# Tuning a minibinder against acylphosphatase

The target is acylphosphatase, a small enzyme that hydrolyzes acyl phosphates, and the binder is a helical design of 92 residues.

Target sequence: MSVRRYTFTVHGYVQGVFFRKYTQNSANALSISGFVRNLPNGNVGGEAEGSPDKLEEFRQKLEQGSDMSTVQKVEWDEIEARKEDEGQGYMKAMSSERFSIARSHR

Starting binder sequence: SMLEEYANYDKDDPFDPEMFIDHAFHGMRALVEMYYETESEEEKQKILDRREKRSKIIELLFKRLSPEEKEIFLRKLKEVEEELKKKEKEYQ

The two are predicted to dock like this:
Amino acid sequence: MSVRRYTFTVHGYVQGVFFRKYTQNSANALSISGFVRNLPNGNVGGEAEGSPDKLEEFRQKLEQGSDMSTVQKVEWDEIEARKEDEGQGYMKAMSSERFSIARSHR
Amino acid sequence: SMLEEYANYDKDDPFDPEMFIDHAFHGMRALVEMYYETESEEEKQKILDRREKRSKIIELLFKRLSPEEKEIFLRKLKEVEEELKKKEKEYQ
């Protein structure tokens, strides 16, 4: 099974409404690795990596958003998946590497 | 459940009363617009279900507001309700 990676930007009323936690929970339930952070412009952005089928489910979760959020647009762009060059990538998959909430950009 | 998560949010995504108030009403406007702009009865029902769930969460989070924040919320609620009644007439 191939692993794919996407960068995403979620536009709308998405900060201060538990969106990042919702995204983390959604990613963990789908075995998606990556991160999410608040952007200075009020949007939310990050990266997601996993199987194609689970990534599509994750994308649908971003389109839905947390219950208090209002998602207006999701930019969803494929990027090169991180390469395994030692055991780190393999160990990450074996450890069920979690999806993190990253520091807000200043 | 999501309601429990909203009651017990963690430090990485803390409750922000100002954004809660702002997004409660912007989101309400958006859902009403989406309801009238879609022709699918199935999609309309999903929007109604989302509005109902959101209302329950709003009631929970409203209790966490300070007295001053509650007054701001209630003022905006009245303003938005009047605005939405006018908009709904325009869609009819």
């Amino acid at each position: 099974m191939s692993v794919r990676r996407y960068t995403f930007t979620v536009h709308g009323y998405v900060q201060g409404v538990f969106f990042r936690k919702y995204t983390q929970n959604s990613a963990n339930a789908l075995s998606i690795s990556g991160f999410v952070r608040n952007l200075p412009n009020g949007n939310v952005g990050g990266e997601a990596e996993g199987s194609p089928d689970k990534l599509e489910e994750f994308r649908q979760k971003l389109e839905q958003g947390s219950d208090m959020s209002t998602v207006q647009k999701v930019e969803w762009d494929e990027i090169e998946a991180r390469k395994e060059d030692e055991g780190q990538g393999y160990m990450k998959a074996m450890s069920s590497e979690r999806f993190s909430i990253a520091r807000s950009h200043r | 459940s999501m309601l429990e998560e909203y009651a017990n949010y963690d430090k990485d995504d803390p409750f922000d009363p100002e954004m809660f108030i702002d997004h409660a009403f912007h989101g309400m406007r958006a859902l009403v617009e989406m309801y009238y702009e879609t022709e699918s009865e199935e999609e309309k029902q999903k929007i109604l279900d989302r509005r109902e769930k959101r209302s329950k969460i709003i009631e929970l989070l409203f209790k966490r507001l300070s007295p001053e924040e509650k007054e701001i919320f209630l003022r905006k609620l009245k303003e938005v309700e009047e605005e939405l009644k006018k908009k709904e007439k325009e869609y009819q």

The site is built mainly from two target loops and their flanks. One stretch runs from Y13 through Q15, G16, V17 and F18 into a helix bearing R20 and K21. The other runs from Q64 through D67 and M68 to V71.

Every structure and effect on binding described here comes from computation, not experiment. Each candidate makes one mutation in the parent sequence, meaning the best binder so far, and is compared with it.

## 1. R to W at position 54

Is this mutation in helix 3 predicted to improve, impair or maintain binding?

It is expected to impair binding, so the parent sequence stays. Binder R54 lies against target M68 and hydrogen-bonds to T70 and the D67 backbone. The tryptophan variant cannot be placed reliably, leaving its contacts unknown. The broad, rigid ring may simply be hard to accommodate.

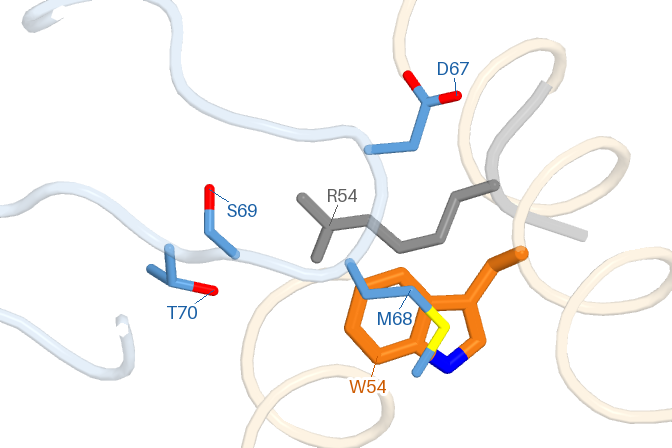
R to W at position 54, with the old side chain gray, the new one orange, and target D67, M68, S69 and T70 blue. Here and below, any dashes link polar atoms that lie close in one sampled model; the text counts only contacts that most of the models share.

## 2. R to K at position 50

Is lysine at this helix 3 position likely to strengthen binding?

No, it is probably neutral and is not kept. Binder R50 hydrogen-bonds to the target backbone at Q64, S66 and S69. Lysine retains the Q64 and S66 bonds and touches D67. Binder K53 loses its salt bridge to target D67, while binder R54 gains a bond to the target M68 backbone, so gains may offset losses.

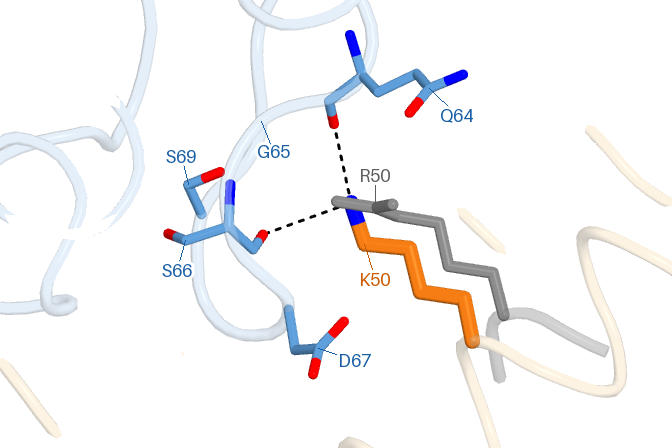
R to K at position 50, beside target Q64, S66, D67 and S69.

## 3. R to H at position 54

Is this candidate predicted to bind more weakly than the parent sequence, or more strongly?

Probably neither, and arginine stays. Histidine still touches target M68 but drops the hydrogen bonds to D67 and T70, and binder R50 loses its bonds to the target backbone too. Tolerance of these losses suggests that tryptophan's difficulty lies more in bulk than in missing bonds.

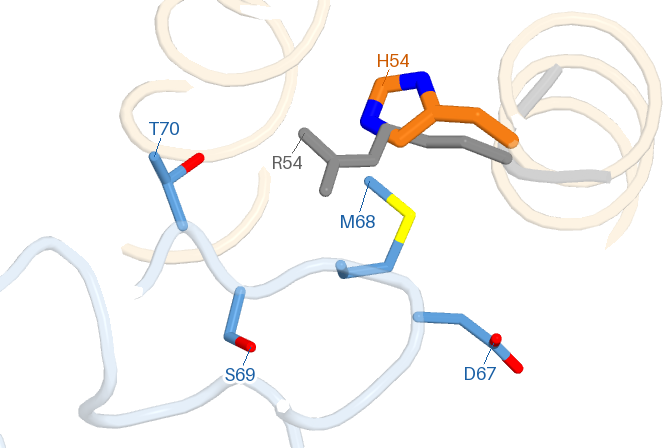
R to H at position 54, beside target D67, M68 and T70.

## 4. Y to Q at position 9

Would glutamine in this binder loop strengthen the modelled grip on the target?

No, predicted binding stays roughly where it is, and tyrosine remains. Either side chain rests against target F18, and binder M2 gains contact with target D67. An aromatic ring seems dispensable here in this parent sequence.

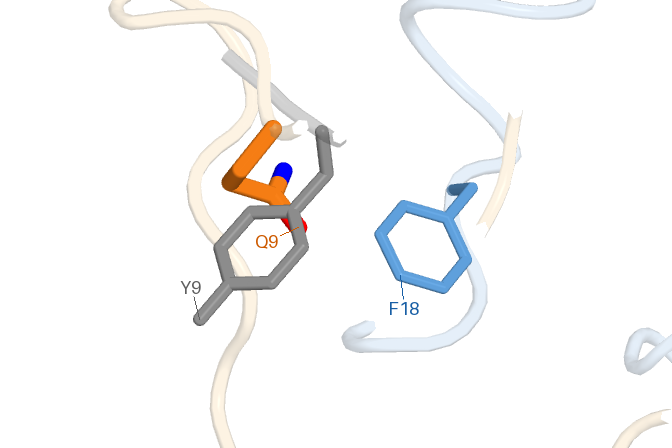
Y to Q at position 9, beside target F18.

## 5. D to S at position 22

Is removing this helix 2 charge expected to improve, impair or maintain binding?

It is predicted to maintain binding, and the parent sequence stands. Binder D22 only grazes target Y13, and serine makes no lasting contact, so there appears to be little to lose.

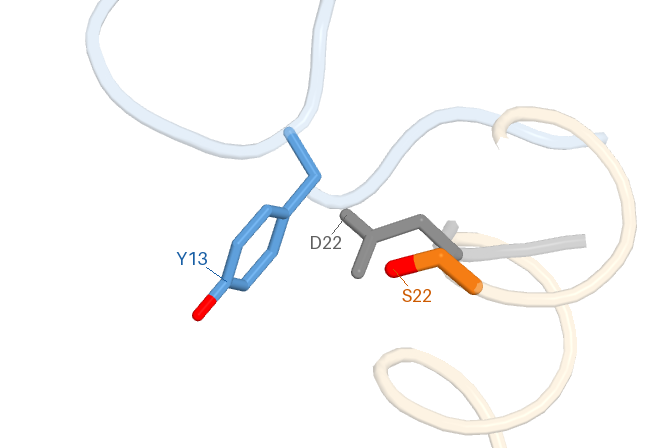
D to S at position 22, near target Y13.

## 6. M to R at position 2

Is arginine near the start of helix 1 likely to strengthen binding?

No, it is probably neutral and is set aside. Neither methionine nor arginine engages the target consistently in this comparison, which may be why the added charge matters little.

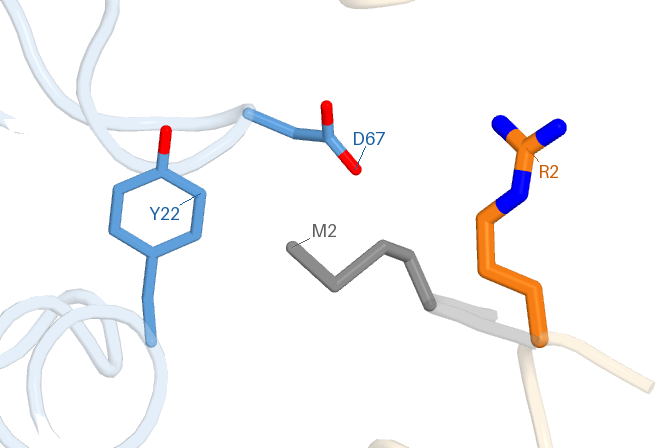
M to R at position 2, shown with target Y22 and D67.

## 7. D to E at position 13

Would a longer acid in this binder loop make predicted binding weaker or stronger?

Stronger, most likely, and E13 enters the parent sequence. Aspartate touches target F18 and R20, bonds to the backbone of F19 and R20, and forms a salt bridge with R20. Glutamate keeps that bridge, touches G16, and bonds instead to the backbone of G16 and V17. Its extra methylene plausibly lets the carboxylate sit better among the loop's amide groups.

Around target D67, binder M2 and R50 gain contact, with R50 also bonding to its backbone, while binder I57 loses contact.

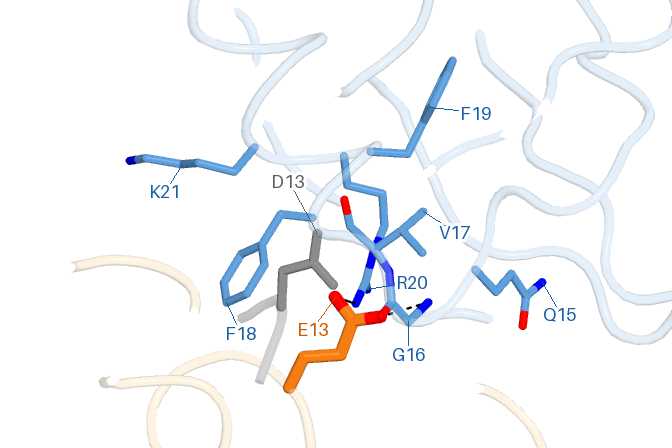
D to E at position 13, beside the target stretch from Q15 to K21.

## 8. M to R at position 34

Would arginine at this helix 2 position tighten the binder's modelled grip?

Yes, it is predicted to strengthen binding, and R34 is carried forward. Methionine has no stable target contact, whereas arginine hydrogen-bonds to the backbone of target V71. A long donor side chain seems to extend the interface to this strand.

Other shifts may contribute. The backbone of binder D12 bonds to target R20, binder E13 bonds to the target F18 backbone, and binder M19 meets target G16, although binder H26 loses a hydrogen bond to target Y13.

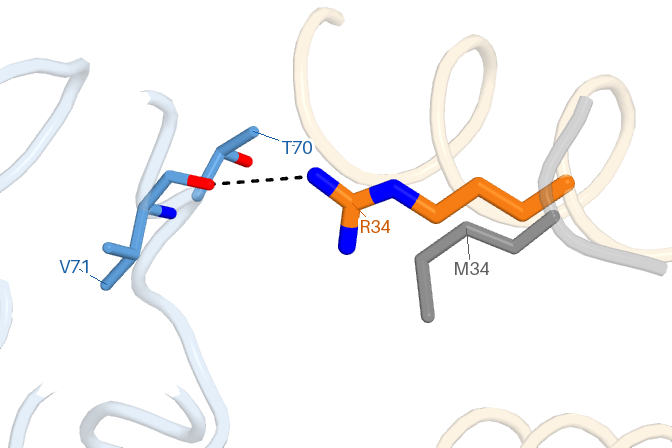
M to R at position 34, beside target T70 and V71.

## 9. E to G at position 5

Is removing this helix 1 side chain predicted to improve, impair or maintain binding?

It is expected to maintain binding, and glycine is not adopted. Glutamate only brushes target K21 and N25, and glycine makes no persistent contact. Binder D12 loses its bond to target R20, and binder E13 its bonds to target V17 and F18, without evident cost. Binder E5 apparently contributes little.

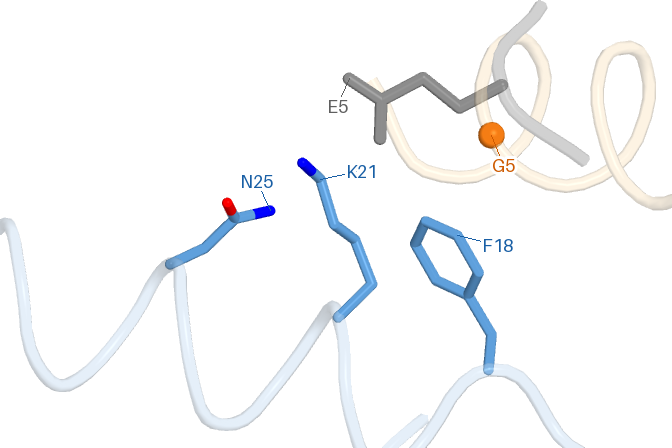
E to G at position 5, near target F18, K21 and N25.

## 10. E to R at position 13

Is reversing this charge likely to strengthen binding?

No, it is predicted to weaken binding greatly, so E13 stays. Glutamate bonds to the target backbone at G16, V17 and F18 and pairs with R20. Arginine replaces all this with a hydrogen bond to target Q15. Binder D12 and M19 also lose contacts, though binder H26 regains its bond to target Y13. Arginine cannot accept bonds from backbone amides, and target R20 probably repels it.

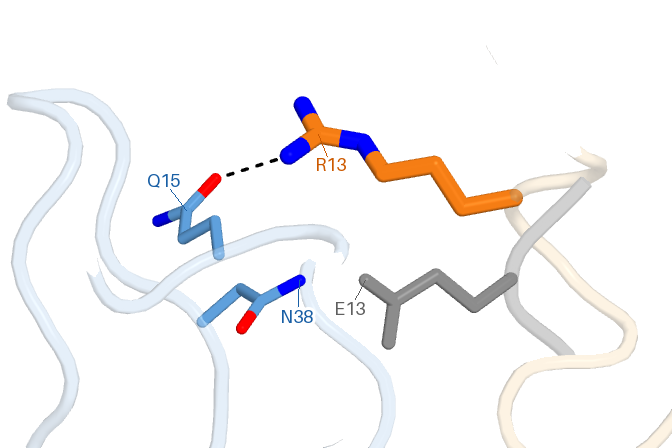
E to R at position 13, with the old binder overlaid on the new pose, near target Q15 and N38.

## 11. R to K at position 50

With binder E13 and R34 present, is the lysine variant expected to bind more weakly or more strongly?

More weakly, most likely, and arginine is retained. Binder R50 now bonds to the target backbone at Q64, S66, D67 and S69. Lysine touches D67 but makes none of those bonds, and binder D12 loses its bond to target R20. Lysine gives up more here than in candidate 2, which may explain the different outcome.

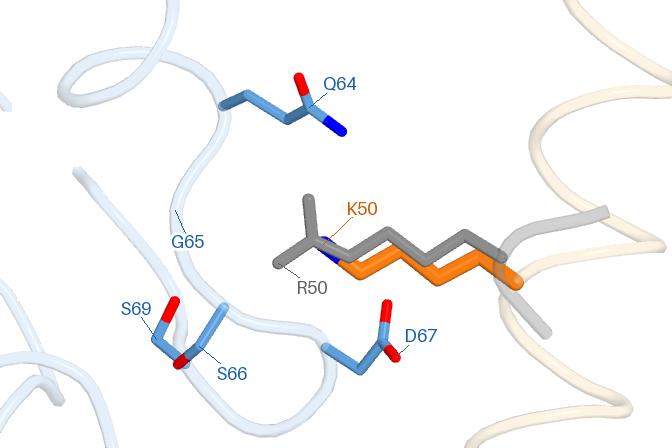
R to K at position 50, beside target Q64, S66, D67 and S69.

## 12. M to L at position 19

Would leucine at this helix 2 position strengthen the predicted grip?

No, modelled binding hardly moves, and methionine stays. Binder M19 rests on target Q15 and G16, which the shorter leucine scarcely reaches. Binder D12 loses its bond to target R20, and binder E13 its close fit against target G16. These contacts appear to be secondary.

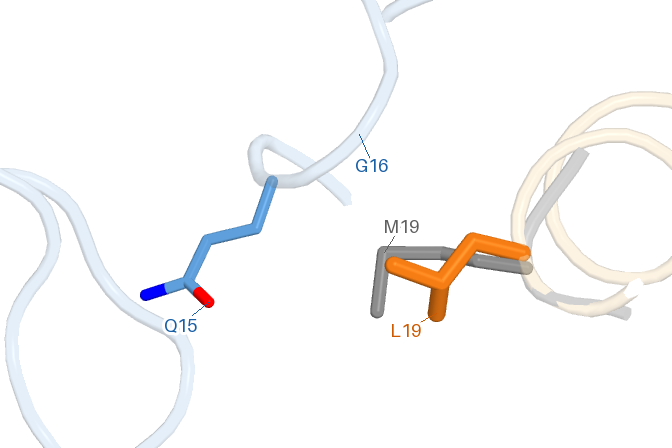
M to L at position 19, beside target Q15 and G16.

## 13. E to L at position 5

Is a hydrophobic side chain here expected to improve, impair or maintain binding?

It is predicted to improve binding, and L5 joins the parent sequence. Where glutamate skims target K21 and N25, leucine settles against F18 and K21, plausibly covering the aromatic ring and the lysine's hydrocarbon stem.

Nearby, binder Y6 gains contact with target V17 and a bond to its backbone, and binder Y9 bonds to the target G16 backbone. Binder M19 loses contact with that glycine.

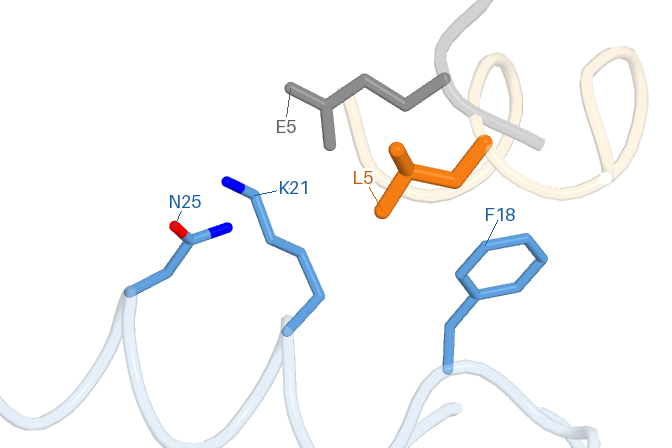
E to L at position 5, beside target F18, K21 and N25.

## 14. R to K at position 50

Now that the binder carries L5, is lysine likely to strengthen binding?

No, predicted binding weakens, and R50 remains. Lysine keeps contact with target D67 and the backbone bond at Q64, but loses the bonds at S66, D67 and S69. Arginine's broad guanidinium group seems better able to span this loop's carbonyls.

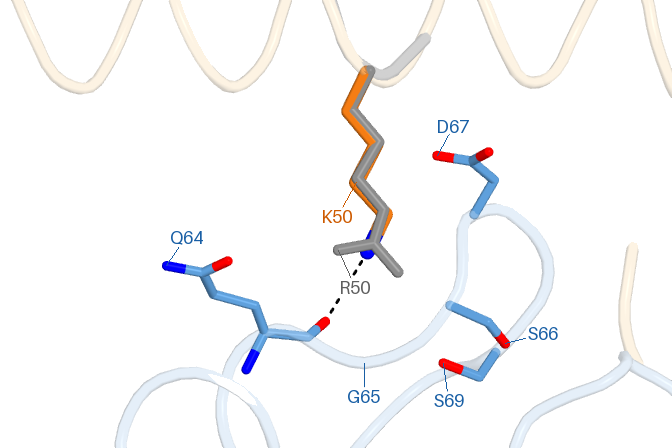
R to K at position 50, with target Q64 through D67 and S69.

## 15. L to D at position 5

Is the aspartate variant predicted to bind more weakly than the parent sequence, or more strongly?

More weakly, most likely, so leucine stays. Aspartate still touches target F18 but loses K21 despite their opposite charges, and binder E13 no longer lies against target F18. A short, charged side chain is probably a poor cover for this nonpolar surface.

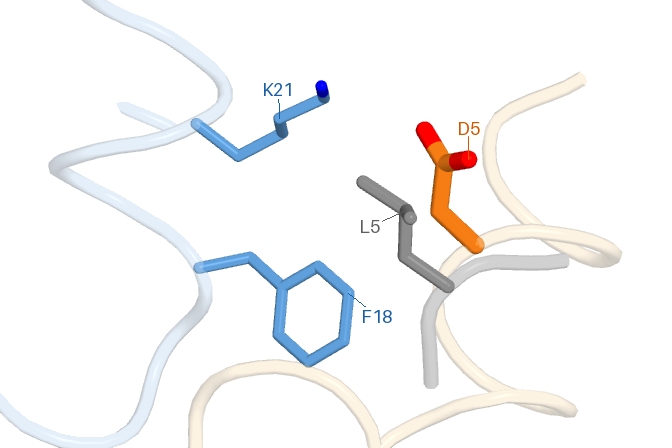
L to D at position 5, beside target F18 and K21.

## 16. E to W at position 13

Would a large aromatic side chain here strengthen the modelled grip?

No, the predicted grip is far weaker, and E13 is retained. Tryptophan lies against target F18, R20 and I101 but forfeits glutamate's backbone bonds and salt bridge. Binder D12 also lets go of target R20, and binder R50 of target D67, while binder R54 gains a bond to the target S69 backbone. Nonpolar contact apparently cannot replace the carboxylate.

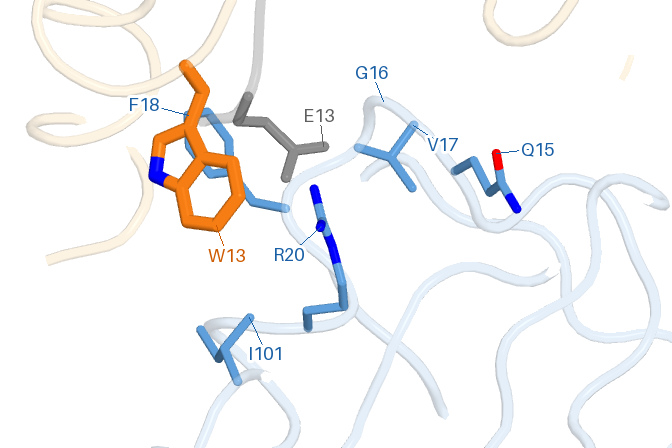
E to W at position 13, beside target G16, V17, F18, R20 and I101.

## 17. L to M at position 5

Is an unbranched hydrophobic side chain predicted to improve, impair or maintain binding?

It is expected to impair binding, and the parent sequence holds. Both side chains touch target F18 and K21, so the contacts do not explain the difference. Methionine's greater flexibility may make it costlier to hold in place.

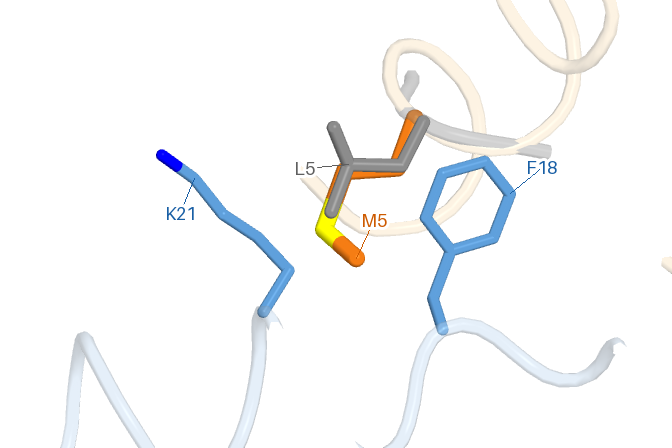
L to M at position 5, beside target F18 and K21.

## 18. H to Q at position 23

Is glutamine at this helix 2 position likely to strengthen binding?

No, computed binding is weaker, and histidine stays. Both residues touch target Y13 and V17 and bond to the Q15 backbone. However, binder Y6 no longer rests on target V17, and binder Y9 loses its bond to target G16, which binder M19 touches again. The rigid histidine ring may help organize its neighbors.

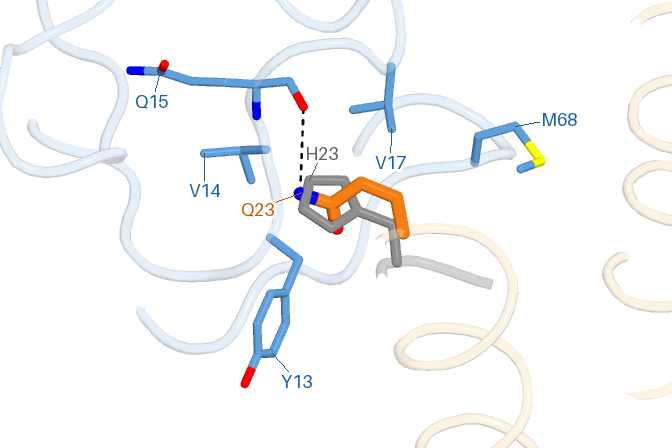
H to Q at position 23, beside target Y13, Q15, V17 and M68.

## The final design and what the target wants

The best design is candidate 13, which combines D to E at position 13, M to R at position 34 and E to L at position 5. It is predicted to bind far better than the starting sequence, with a confidently modelled interface.

Final binder sequence: SMLELYANYDKDEPFDPEMFIDHAFHGMRALVERYYETESEEEKQKILDRREKRSKIIELLFKRLSPEEKEIFLRKLKEVEEELKKKEKEYQ

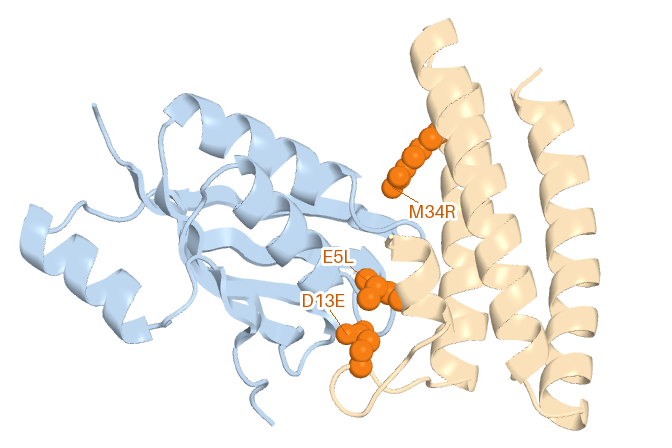
The final complex, with the target pale blue, the binder pale orange, and side chains that differ from the start as orange spheres.

At the target loop around F18, the predictions favor an acid at binder position 13, preferably glutamate, to engage the backbone and target R20. They favor leucine at position 5, against target F18 and K21, and histidine over glutamine at position 23.

Along the other stretch, they favor arginines that reach the target backbone, from binder position 34 to V71 and from position 50 to the loop around D67. Binder Y6, F20, R54, I57 and I58 surround target M68, although only R54 among them is varied here. Binder positions 2, 9, 19 and 22 tolerate the mutations tried, without predicted gain.

The predictions argue most strongly against arginine or tryptophan at position 13. They also disfavor tryptophan at 54, aspartate or methionine in place of leucine at 5, and lysine at 50 once the binder carries E13 and R34.